The starting design was an antibody Fv, made of heavy-chain (HC) and light-chain (LC) variable domains, modelled against a DUF4936 family protein from unclassified Roseateles.

Target sequence: MSQTTETVELYVYYKLDPAQAEEARRAFDLGFAAGVRLLQRQDSGADGSGSTLLTWMEIYRGPKEAVFALEAQVAQALAPFITAARHQECFRPLMPGMPSMPLTPVEPQDFTKP

Starting design: VH: QVQLVESGPGRVKPSQTLSLTCTVSGDSINGSLIFWNWIRQPAGKELEWIGRINVYKRTSYNPSLKSRVTISVDRSKNEFSLTLNSVTAADTAVYFCGRQSQSVNISYWGQGTLVTVSS VL: AIQMTQSPSTLSASVGDRVTITCRASQDIMFDLAWYQQKPGKAPKLLIYDAYKLHSGVPTRFSGSGSGTEFTLTISSLQPDDFASYYCQQDFEGSTFGRGTKVEIK

Here is the predicted structure of the unmutated complex.
Amino acid sequence: MSQTTETVELYVYYKLDPAQAEEARRAFDLGFAAGVRLLQRQDSGADGSGSTLLTWMEIYRGPKEAVFALEAQVAQALAPFITAARHQECFRPLMPGMPSMPLTPVEPQDFTKP
Amino acid sequence: QVQLVESGPGRVKPSQTLSLTCTVSGDSINGSLIFWNWIRQPAGKELEWIGRINVYKRTSYNPSLKSRVTISVDRSKNEFSLTLNSVTAADTAVYFCGRQSQSVNISYWGQGTLVTVSS
Amino acid sequence: AIQMTQSPSTLSASVGDRVTITCRASQDIMFDLAWYQQKPGKAPKLLIYDAYKLHSGVPTRFSGSGSGTEFTLTISSLQPDDFASYYCQQDFEGSTFGRGTKVEIK
């Protein structure tokens, strides 16, 4: 009932090999760029950290069911390029503030349209 | 119920190739968000991760073993396998296969199979 | 490769004791650390993932904390079933297990 209309912010992060980043970015951009923010941790891949992997963050805002459904689609699209776990943190807003980005999977992911 | 069962020879001679198969039941190996792992444990010692593979054949290997190791998946048989070349006595261990979902560490393990490397 | 230093190697405790086991990574691994329990002759059992998340079916007396390079597993009140070996695992870059902590009856 009320739980299915709850607005959340979902943060998803994971590691990926820089060698796979361009293909992963293309898969993301083809279907999801308008509905999900994609970030790269500023210091990922830097020498001296002991890691050459990149860290990406996806940010989803909207109704809980729609956010998790979109996240599942993104996870599927990126699965061919990644051998690392996706770590999820789901938050509810404590303040009214920034408007949620629209989650409209019909527009960017309607694969039945010519 | 998801079950993983390791199979292969219990004994391998030095310098030969160790080959193991993990048979998966109760789940499909074709899950796009699953990593299939090999792990080993010498008697009385710590666990050592060997590597993992997904259904897209994307692999990641322990750097210390990478030159000798191959992990593969057989989608039609619902199996994945380990090949370790040029074995020595140091490769004697219990070998486990493991299922790791995208957001959780290895939560399903086989019972393990002992492989002894001896002449 | 990321080194995992686990301490102590052996710990003697009594039923009801609070037990703390530590794991240190040689570099920042964020929250990408798991804890496993293993009994002799058995496969490991996942307890904690992402440093603090309790795996399904694991008793609430188990908890994990830490981030970056320092991590702890705590058993708030040790039970007879908890005498076992415990391993941490980093999965940040490749995967590395700690050398283990054996929790023995005092």
């Amino acid at each position: 009932m009320s739980q299915t209309t709850e607005t959340v912010e979902l943060y998803v992060y994971y590691k990926l090999d820089p060698a796979q980043a361009e293909e992963a970015r293309r898969a993301f951009d083809l279907g999801f760029a308008a509905g999900v923010r994609l970030l790269q941790r500023q210091d990922s891949g830097a020498d001296g950290s002991g890691s050459t992997l990149l860290t990406w963050m996806e940010i989803y805002r909207g109704p809980k069911e729609a956010v998790f459904a979109l996240e599942a689609q993104v996870a599927q699209a990126l699965a061919p390029f990644i051998t690392a776990a996706r770590h999820q943190e789901c938050f509810r807003p404590l303040m009214p503030g920034m408007p949620s980005m629209p989650l409209t999977p019909v527009e960017p992911q309607d694969f039945t349209k010519p | 119920q998801v079950q993983l069962v390791e199979s292969g020879p219990g004994r391998v001679k030095p310098s030969q190739t160790l080959s193991l198969t993990c048979t998966v039941s109760g789940d499909s190996i074709n899950g796009s968000l699953i990593f299939w792992n090999w792990i080993r444990q010498p008697a009385g010692k710590e666990l050592e991760w060997i590597g993992r593979i997904n259904v897209y054949k994307r692999t990641s290997y322990n750097p210390s073993l990478k030159s000798r190791v191959t992990i593969s998946v057989d989608r039609s048989k619902n199996e994945f396998s380990l090949t370790l070349n040029s074995v020595t006595a140091a490769d004697t261990a219990v070998y486990f296969c493991g299922r790791q979902s995208q957001s959780v560490n290895i939560s399903y393990w086989g019972q393990g199979t002992l492989v002894t490397v001896s002449s | 490769a990321i080194q995992m230093t686990q301490s102590p190697s052996t710990l003697s405790a009594s039923v009801g004791d609070r037990v703390t086991i530590t794991c240190r990574a040689s570099q920042d691994i964020m929250f990408d650390l798991a804890w496993y329990q293993q009994k002799p002759g058995k496969a490991p059992k996942l307890l904690i993932y992402d440093a603090y998340k309790l795996h399904s079916g694991v008793p609430t007396r188990f908890s994990g904390s830490g981030s970056g390079t320092e991590f702890t597993l705590t058993i708030s009140s040790l039970q007879p079933d908890d005498f076992a070996s415990y391993y941490c695992q980093q999965d940040f870059e490749g995967s590395t297990f700690g050398r283990g902590t054996k929790v023995e009856i005092k």

All structures, and every gain, loss or lack of change described here, were estimated by computation rather than measured. Numbering runs sequentially along each chain. Antibody residues carry HC or LC, and unprefixed residues belong to the target.

The heavy chain lay over a target helix and the loop after it. HC Leu33 rested on Ala75, HC Tyr56 on Ala79 and Pro80, and HC Phe35 on Thr83 and Ala84. HC Asn54, HC Arg58 and HC Arg52 hydrogen-bonded to the backbone of this stretch, and HC Gln102 paired with the Arg86 backbone in the following strand. The light chain met that strand from His87 to Glu89 and also covered Tyr13 and Lys15.

Each candidate was built from and compared with the baseline, the best design up to that point.

## Candidate 1

The substitution HC p.Tyr56Arg was predicted to be strongly deleterious. The tyrosine had lain against Ala79 and Pro80, whereas the arginine variant yielded no reliable binding arrangement. Aromatic rings stack well on proline, and a flexible, charged side chain was probably a poor cover for this nonpolar patch. The baseline was kept.

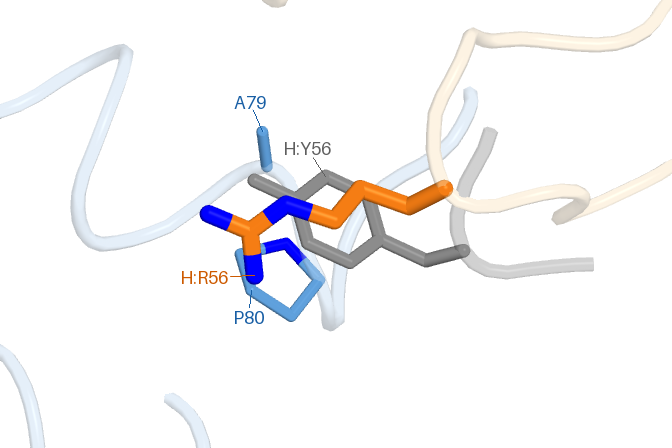
HC p.Tyr56Arg beside Ala79 and Pro80, with the old side chain gray, the new one orange and target residues blue. Here and below, any dashes link polar atoms that lie close in one sampled model; the text counts only contacts that most of the models share.

## Candidate 2

Together, HC p.Gln102Val and LC p.Phe92Trp were predicted to be beneficial, and both entered the baseline. HC Val102, in CDR-H3, preserved the backbone pairing with Arg86. In CDR-L3, the phenylalanine had packed only on Lys15, while the tryptophan also reached Tyr13, Thr55 and His87. LC Glu93 gained a salt bridge to Lys15, although those from LC Asp28 to Arg41 and LC Lys53 to Glu89 disappeared. The larger ring plausibly filled the site better, but its effect was not isolated.

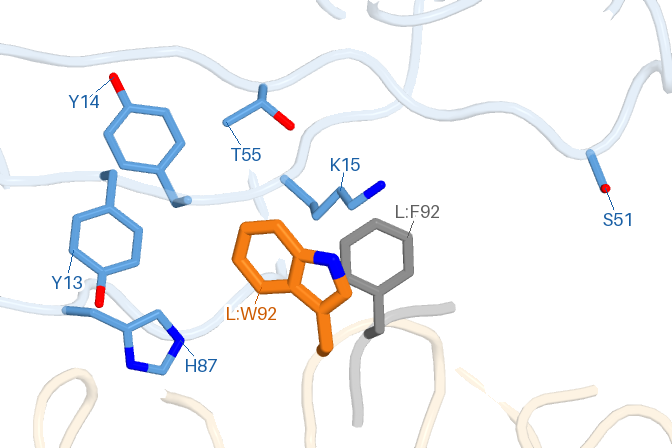
LC p.Phe92Trp among Tyr13, Tyr14, Lys15, Ser51, Thr55 and His87.

## Candidate 3

A deleterious effect was predicted for HC p.Arg52Trp, which was not adopted. This CDR-H2 position exchanged a hydrogen bond to the Thr83 backbone for packing against that residue. Nearby, HC Asn54 and HC Arg58 lost their bonds to the Ala79 and Pro80 backbones. HC Arg58 gained a salt bridge to Asp17, but with these neighbours the bulky ring seemed to disturb more than it added.

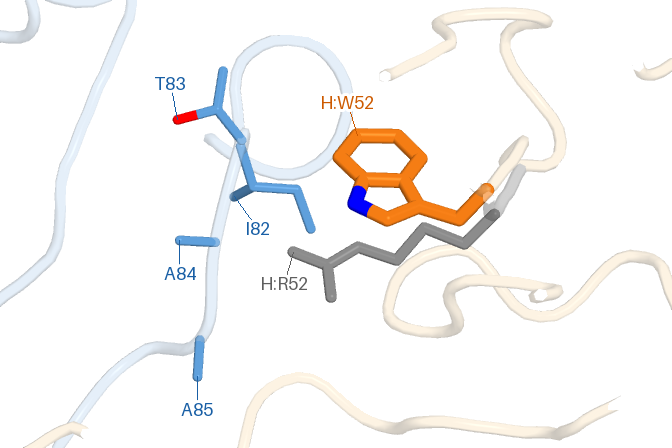
HC p.Arg52Trp next to the Ile82 to Ala85 segment.

## Candidate 4

The combination of HC p.Ser32Lys, HC p.Ser103Thr and LC p.Phe31Ala was predicted to be beneficial and became the baseline. HC Lys32 gave up the serine's hydrogen bond to Gln76, on which HC Leu33 now packed. HC Thr103 settled against Gln88, which the serine had only grazed, and LC Ala31 replaced a ring that had made little contact. The added packing may have helped, though no single substitution could be credited.

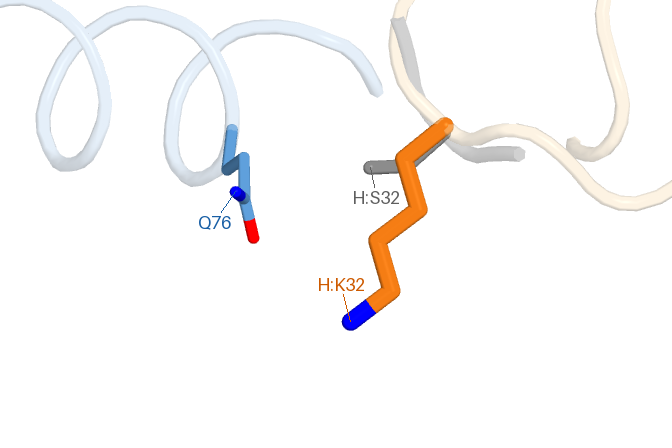
HC p.Ser32Lys near Gln76.

## Candidate 5

HC p.Phe35Tyr, HC p.Tyr56Gln and HC p.Arg58Ser were jointly predicted to be highly deleterious and were discarded. The complex could not be modelled with confidence. The original residues had covered Ala79, Pro80, Thr83 and Ala84, with HC Arg58 also bonding to Gln20 and the Pro80 backbone. Adding a hydroxyl at one packing site while shortening the other side chains may have undermined the hold on this loop.

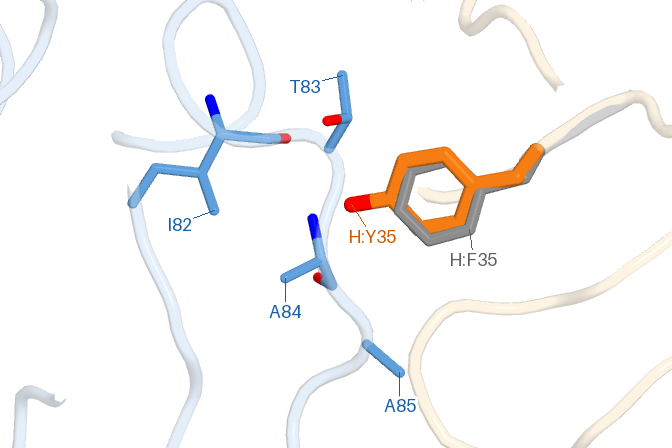
HC p.Phe35Tyr laid onto the earlier design's pose, beside Ile82 to Ala85.

## Candidate 6

The prediction for HC p.Leu33Asp with HC p.Thr59Glu and LC p.Asp32Lys was also strongly deleterious, leaving the baseline unchanged. No dependable pose emerged. HC Leu33 had packed on Ala75 and Gln76, LC Asp32 had hydrogen-bonded to His87, and HC Thr59 had been peripheral. Burying a carboxylate against the helix, or fitting a long cation beside His87, could each have been costly.

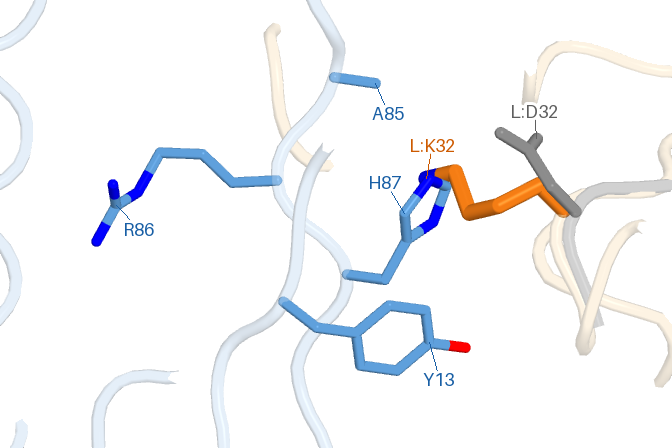
LC p.Asp32Lys overlaid on the earlier pose, with Tyr13, Ala85, Arg86 and His87.

## Candidate 7

Combining HC p.Phe35Ile, HC p.Arg52Phe and LC p.Ala31Gly was predicted to be markedly deleterious, and none was retained. HC Ile35 only brushed Thr83, where the ring had covered both Thr83 and Ala84. HC Phe52 packed on Thr83 in place of the backbone hydrogen bond, and LC Gly31 remained marginal. The HC Asn54 bond to Ala79 and the LC Trp92 contact with Thr55 were lost, suggesting a shift that spread across the interface.

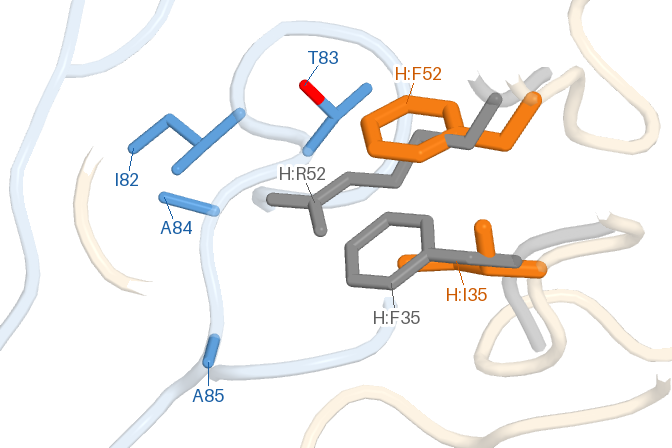
HC p.Phe35Ile and HC p.Arg52Phe facing Ile82 to Ala85.

## Candidate 8

On its own, LC p.Asp32Ala was predicted to be beneficial, and it was carried forward. The alanine, in CDR-L1, still packed on His87 but could not make the aspartate's hydrogen bond. Instead, the LC Asp91 backbone bonded to His87, while LC Trp92 reached Tyr14 and HC Val102 packed on Arg86. A small, neutral side chain probably let the surfaces close together and avoided the cost of stripping water from a charge.

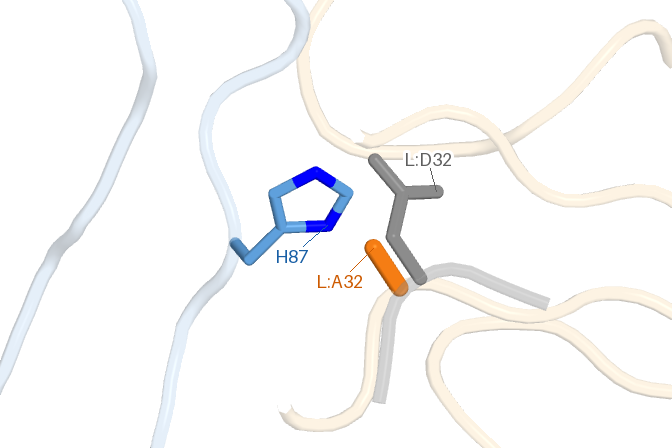
LC p.Asp32Ala beside His87.

## Candidate 9

HC p.Tyr56Ile, LC p.Met30Ile and LC p.Lys53Gly were rejected as a set, being predicted to be strongly deleterious. HC Ile56 kept contact with Pro80 but not Ala79, and HC Asn54 lost its bond to Ala79. LC Ile30 packed on Tyr13 as methionine had. LC Gly53 dropped the hydrogen bond to the Gln88 backbone, although LC Asp50 gained one. Poorer coverage of the helix end was a plausible cause, consistent with candidate 1.

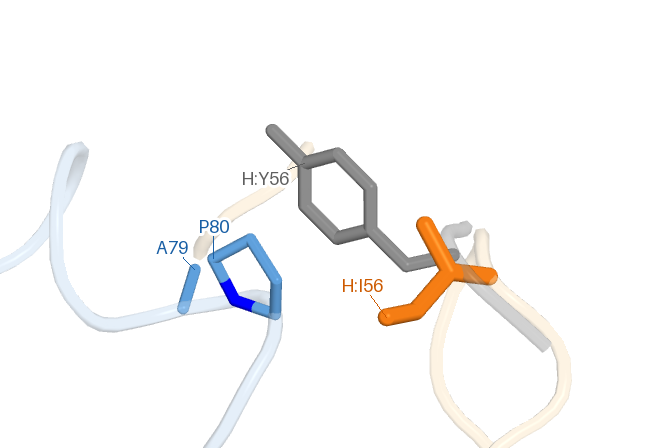
HC p.Tyr56Ile against Ala79 and Pro80.

## Candidate 10

The net effect of HC p.Phe35Leu, HC p.Arg58Lys and LC p.Tyr52Ser was predicted to be neutral, so the baseline stood. HC Leu35 held Thr83 but not Ala84. HC Lys58 packed on Pro80 and Thr83 without the arginine's hydrogen bonds, and LC Ser52 no longer engaged Glu89. The only gain elsewhere was a bond from LC Asp50 to the Gln88 backbone. The contacts did not readily explain why these losses cost so little.

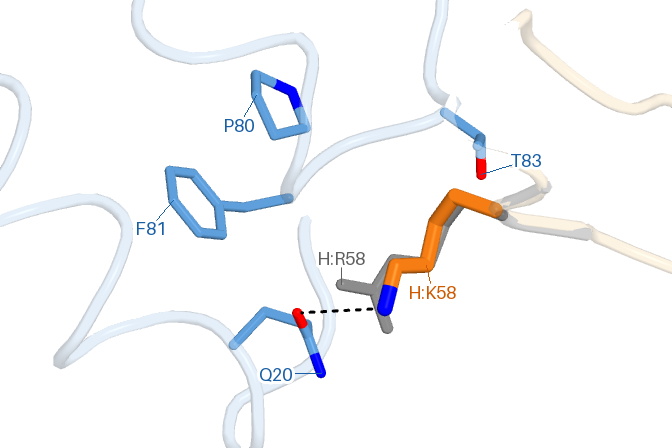
HC p.Arg58Lys with Gln20, Pro80, Phe81 and Thr83.

## Candidate 11

HC p.Phe35Leu, HC p.Arg52Trp and LC p.Tyr52His together were predicted to be beneficial and formed the next baseline. HC Leu35 withdrew from Thr83 and Ala84, while HC Trp52 packed on Ile82 and Thr83. HC Arg58 traded its earlier hydrogen bonds for one to the Ile82 backbone and lay along Pro80 and Phe81. LC His52 preserved the tyrosine's bonding and packing with Glu89.

Tryptophan had been predicted to be deleterious in candidate 3, beside HC Phe35. The smaller leucine may have made room for it, although the light-chain substitution could also have contributed.

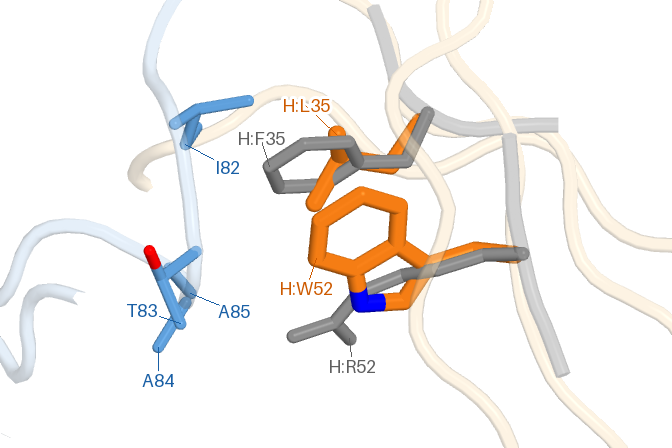
HC p.Arg52Trp and HC p.Phe35Leu alongside Ile82 to Ala85.

## Candidate 12

A severely deleterious outcome was predicted for HC p.Tyr56Trp with LC p.Asp50Ala and LC p.Asp91Lys, and the baseline remained. The variant could not be placed reliably on the target. LC Asp50 had hydrogen-bonded to His87 and the Gln88 backbone, and LC Asp91 had bonded to His87 through its own backbone. Removing these acids may have unsettled that region, or tryptophan may have fitted poorly over Ala79 and Pro80.

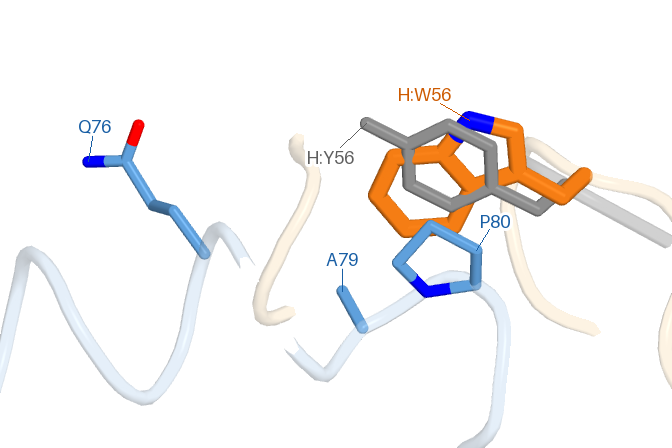
HC p.Tyr56Trp superimposed on the earlier pose, near Gln76, Ala79 and Pro80.

## Candidate 13

The pair HC p.Arg58Met and LC p.His52Tyr was predicted to be deleterious and was set aside. Methionine kept much of the arginine's packing but could not bond to the Ile82 backbone. HC Trp52 gained a hydrogen bond to Thr83 but lost its packing on the loop, and HC Val102 left Ile82. LC Tyr52 only skimmed Glu89, although it had bonded there in earlier designs. Loosening around Ile82 offered one explanation.

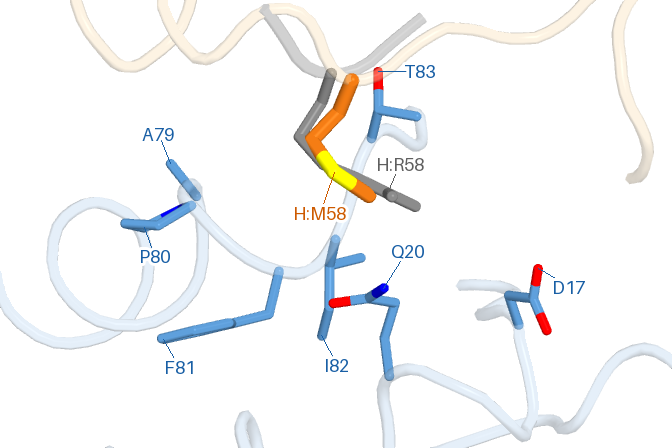
HC p.Arg58Met with Asp17, Gln20 and the Ala79 to Thr83 stretch.

## Candidate 14

HC p.Arg58His with LC p.Asp91Arg was predicted to be strongly deleterious, and neither was kept. HC His58 bonded to the backbone of Pro80 rather than Ile82, and both HC Trp52 and HC Val102 again lost Ile82. LC Arg91 kept the backbone bond to His87 and added packing on Ala85 and His87. The rearranged loop contacts or the charge reversal could have been responsible.

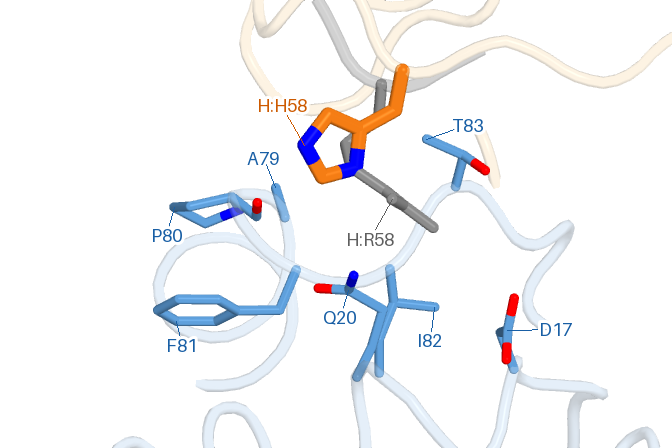
HC p.Arg58His amid Asp17, Gln20 and Ala79 to Thr83.

## Candidate 15

The reversions HC p.Trp52Arg and HC p.Thr103Ser were predicted to be neutral overall and did not displace the baseline. HC Arg52 restored the bond to the Thr83 backbone, HC Leu35 packed on Thr83, and HC Arg58 returned to bonding with Gln20 and Pro80. HC Ser103 gave up packing on Gln88. The loop thus appeared to accept either a hydrogen-bonded or a more closely packed arrangement.

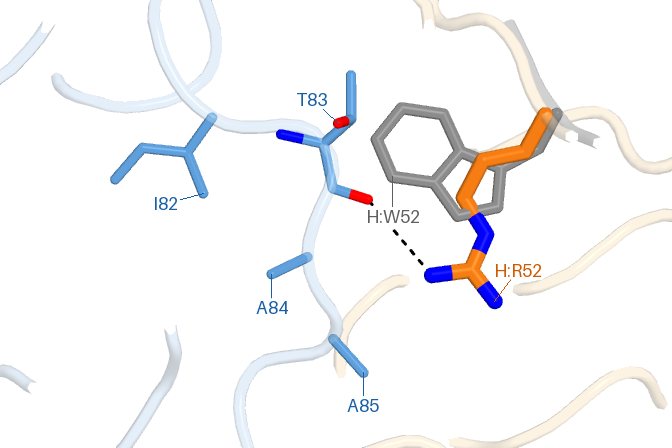
HC p.Trp52Arg opposite Ile82 to Ala85.

## Candidate 16

Alone, HC p.Leu33Phe was predicted to be strongly deleterious, and leucine was retained. The ring, in CDR-H1, kept Ala75 and Gln76 and extended to Ala79. However, HC Asn54 lost its bond to the Ala79 backbone, HC Trp52 lost Ile82, and HC Arg58 shifted its bonding to Gln20 and Pro80. The extra bulk probably displaced neighbouring residues, so that a wider local contact gave a poorer overall fit.

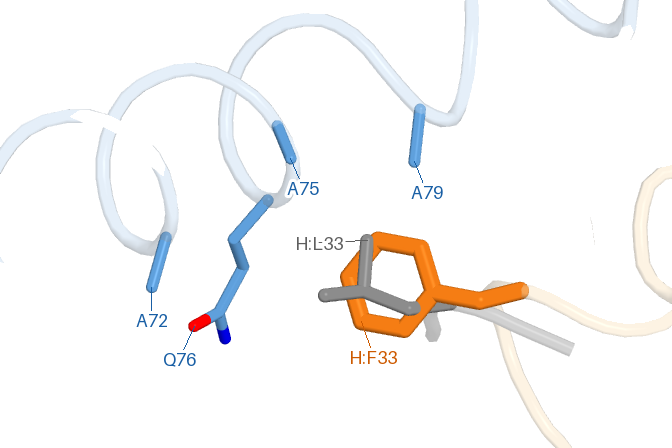
HC p.Leu33Phe beside Ala72, Ala75, Gln76 and Ala79.

## The resulting design

Candidate 11 was the best overall, with a confidently modelled interface, and was predicted to be far better than the start. It carried HC p.Ser32Lys, p.Phe35Leu, p.Arg52Trp, p.Gln102Val and p.Ser103Thr, together with LC p.Phe31Ala, p.Asp32Ala, p.Tyr52His and p.Phe92Trp.

Final design: VH: QVQLVESGPGRVKPSQTLSLTCTVSGDSINGKLILWNWIRQPAGKELEWIGWINVYKRTSYNPSLKSRVTISVDRSKNEFSLTLNSVTAADTAVYFCGRQSVTVNISYWGQGTLVTVSS VL: AIQMTQSPSTLSASVGDRVTITCRASQDIMAALAWYQQKPGKAPKLLIYDAHKLHSGVPTRFSGSGSGTEFTLTISSLQPDDFASYYCQQDWEGSTFGRGTKVEIK

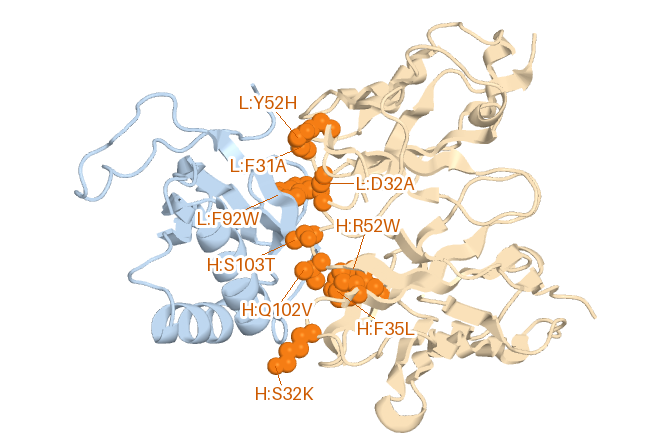
The whole final complex, with the target pale blue, the binder pale orange and side chains that differ from the start as orange spheres.

Along the target helix, the predictions favored a medium aliphatic side chain at HC Leu33 and a tyrosine ring at HC Tyr56, with HC Asn54 bonded to the Ala79 backbone. For the Pro80 to Thr83 loop, they favored the long, hydrogen-bonding HC Arg58, though lysine was tolerated in one combination. Beside HC Leu35, either tryptophan or arginine served at HC position 52.

Around the target strands, the favored design paired the HC Val102 backbone with Arg86, set the small LC Ala32 and acidic LC Asp50 against His87, and offered LC His52 to Glu89. The broad ring of LC Trp92 spanned Tyr13 to His87, with LC Glu93 matching the charge of Lys15.

The predictions argued against phenylalanine at HC position 33, arginine at HC position 56, and tryptophan at HC position 52 while HC Phe35 remained. With less certainty, because they arose only in combinations, they also disfavored other replacements of HC Tyr56, an acid at HC position 33, and positive charges at LC positions 32 and 91 near His87.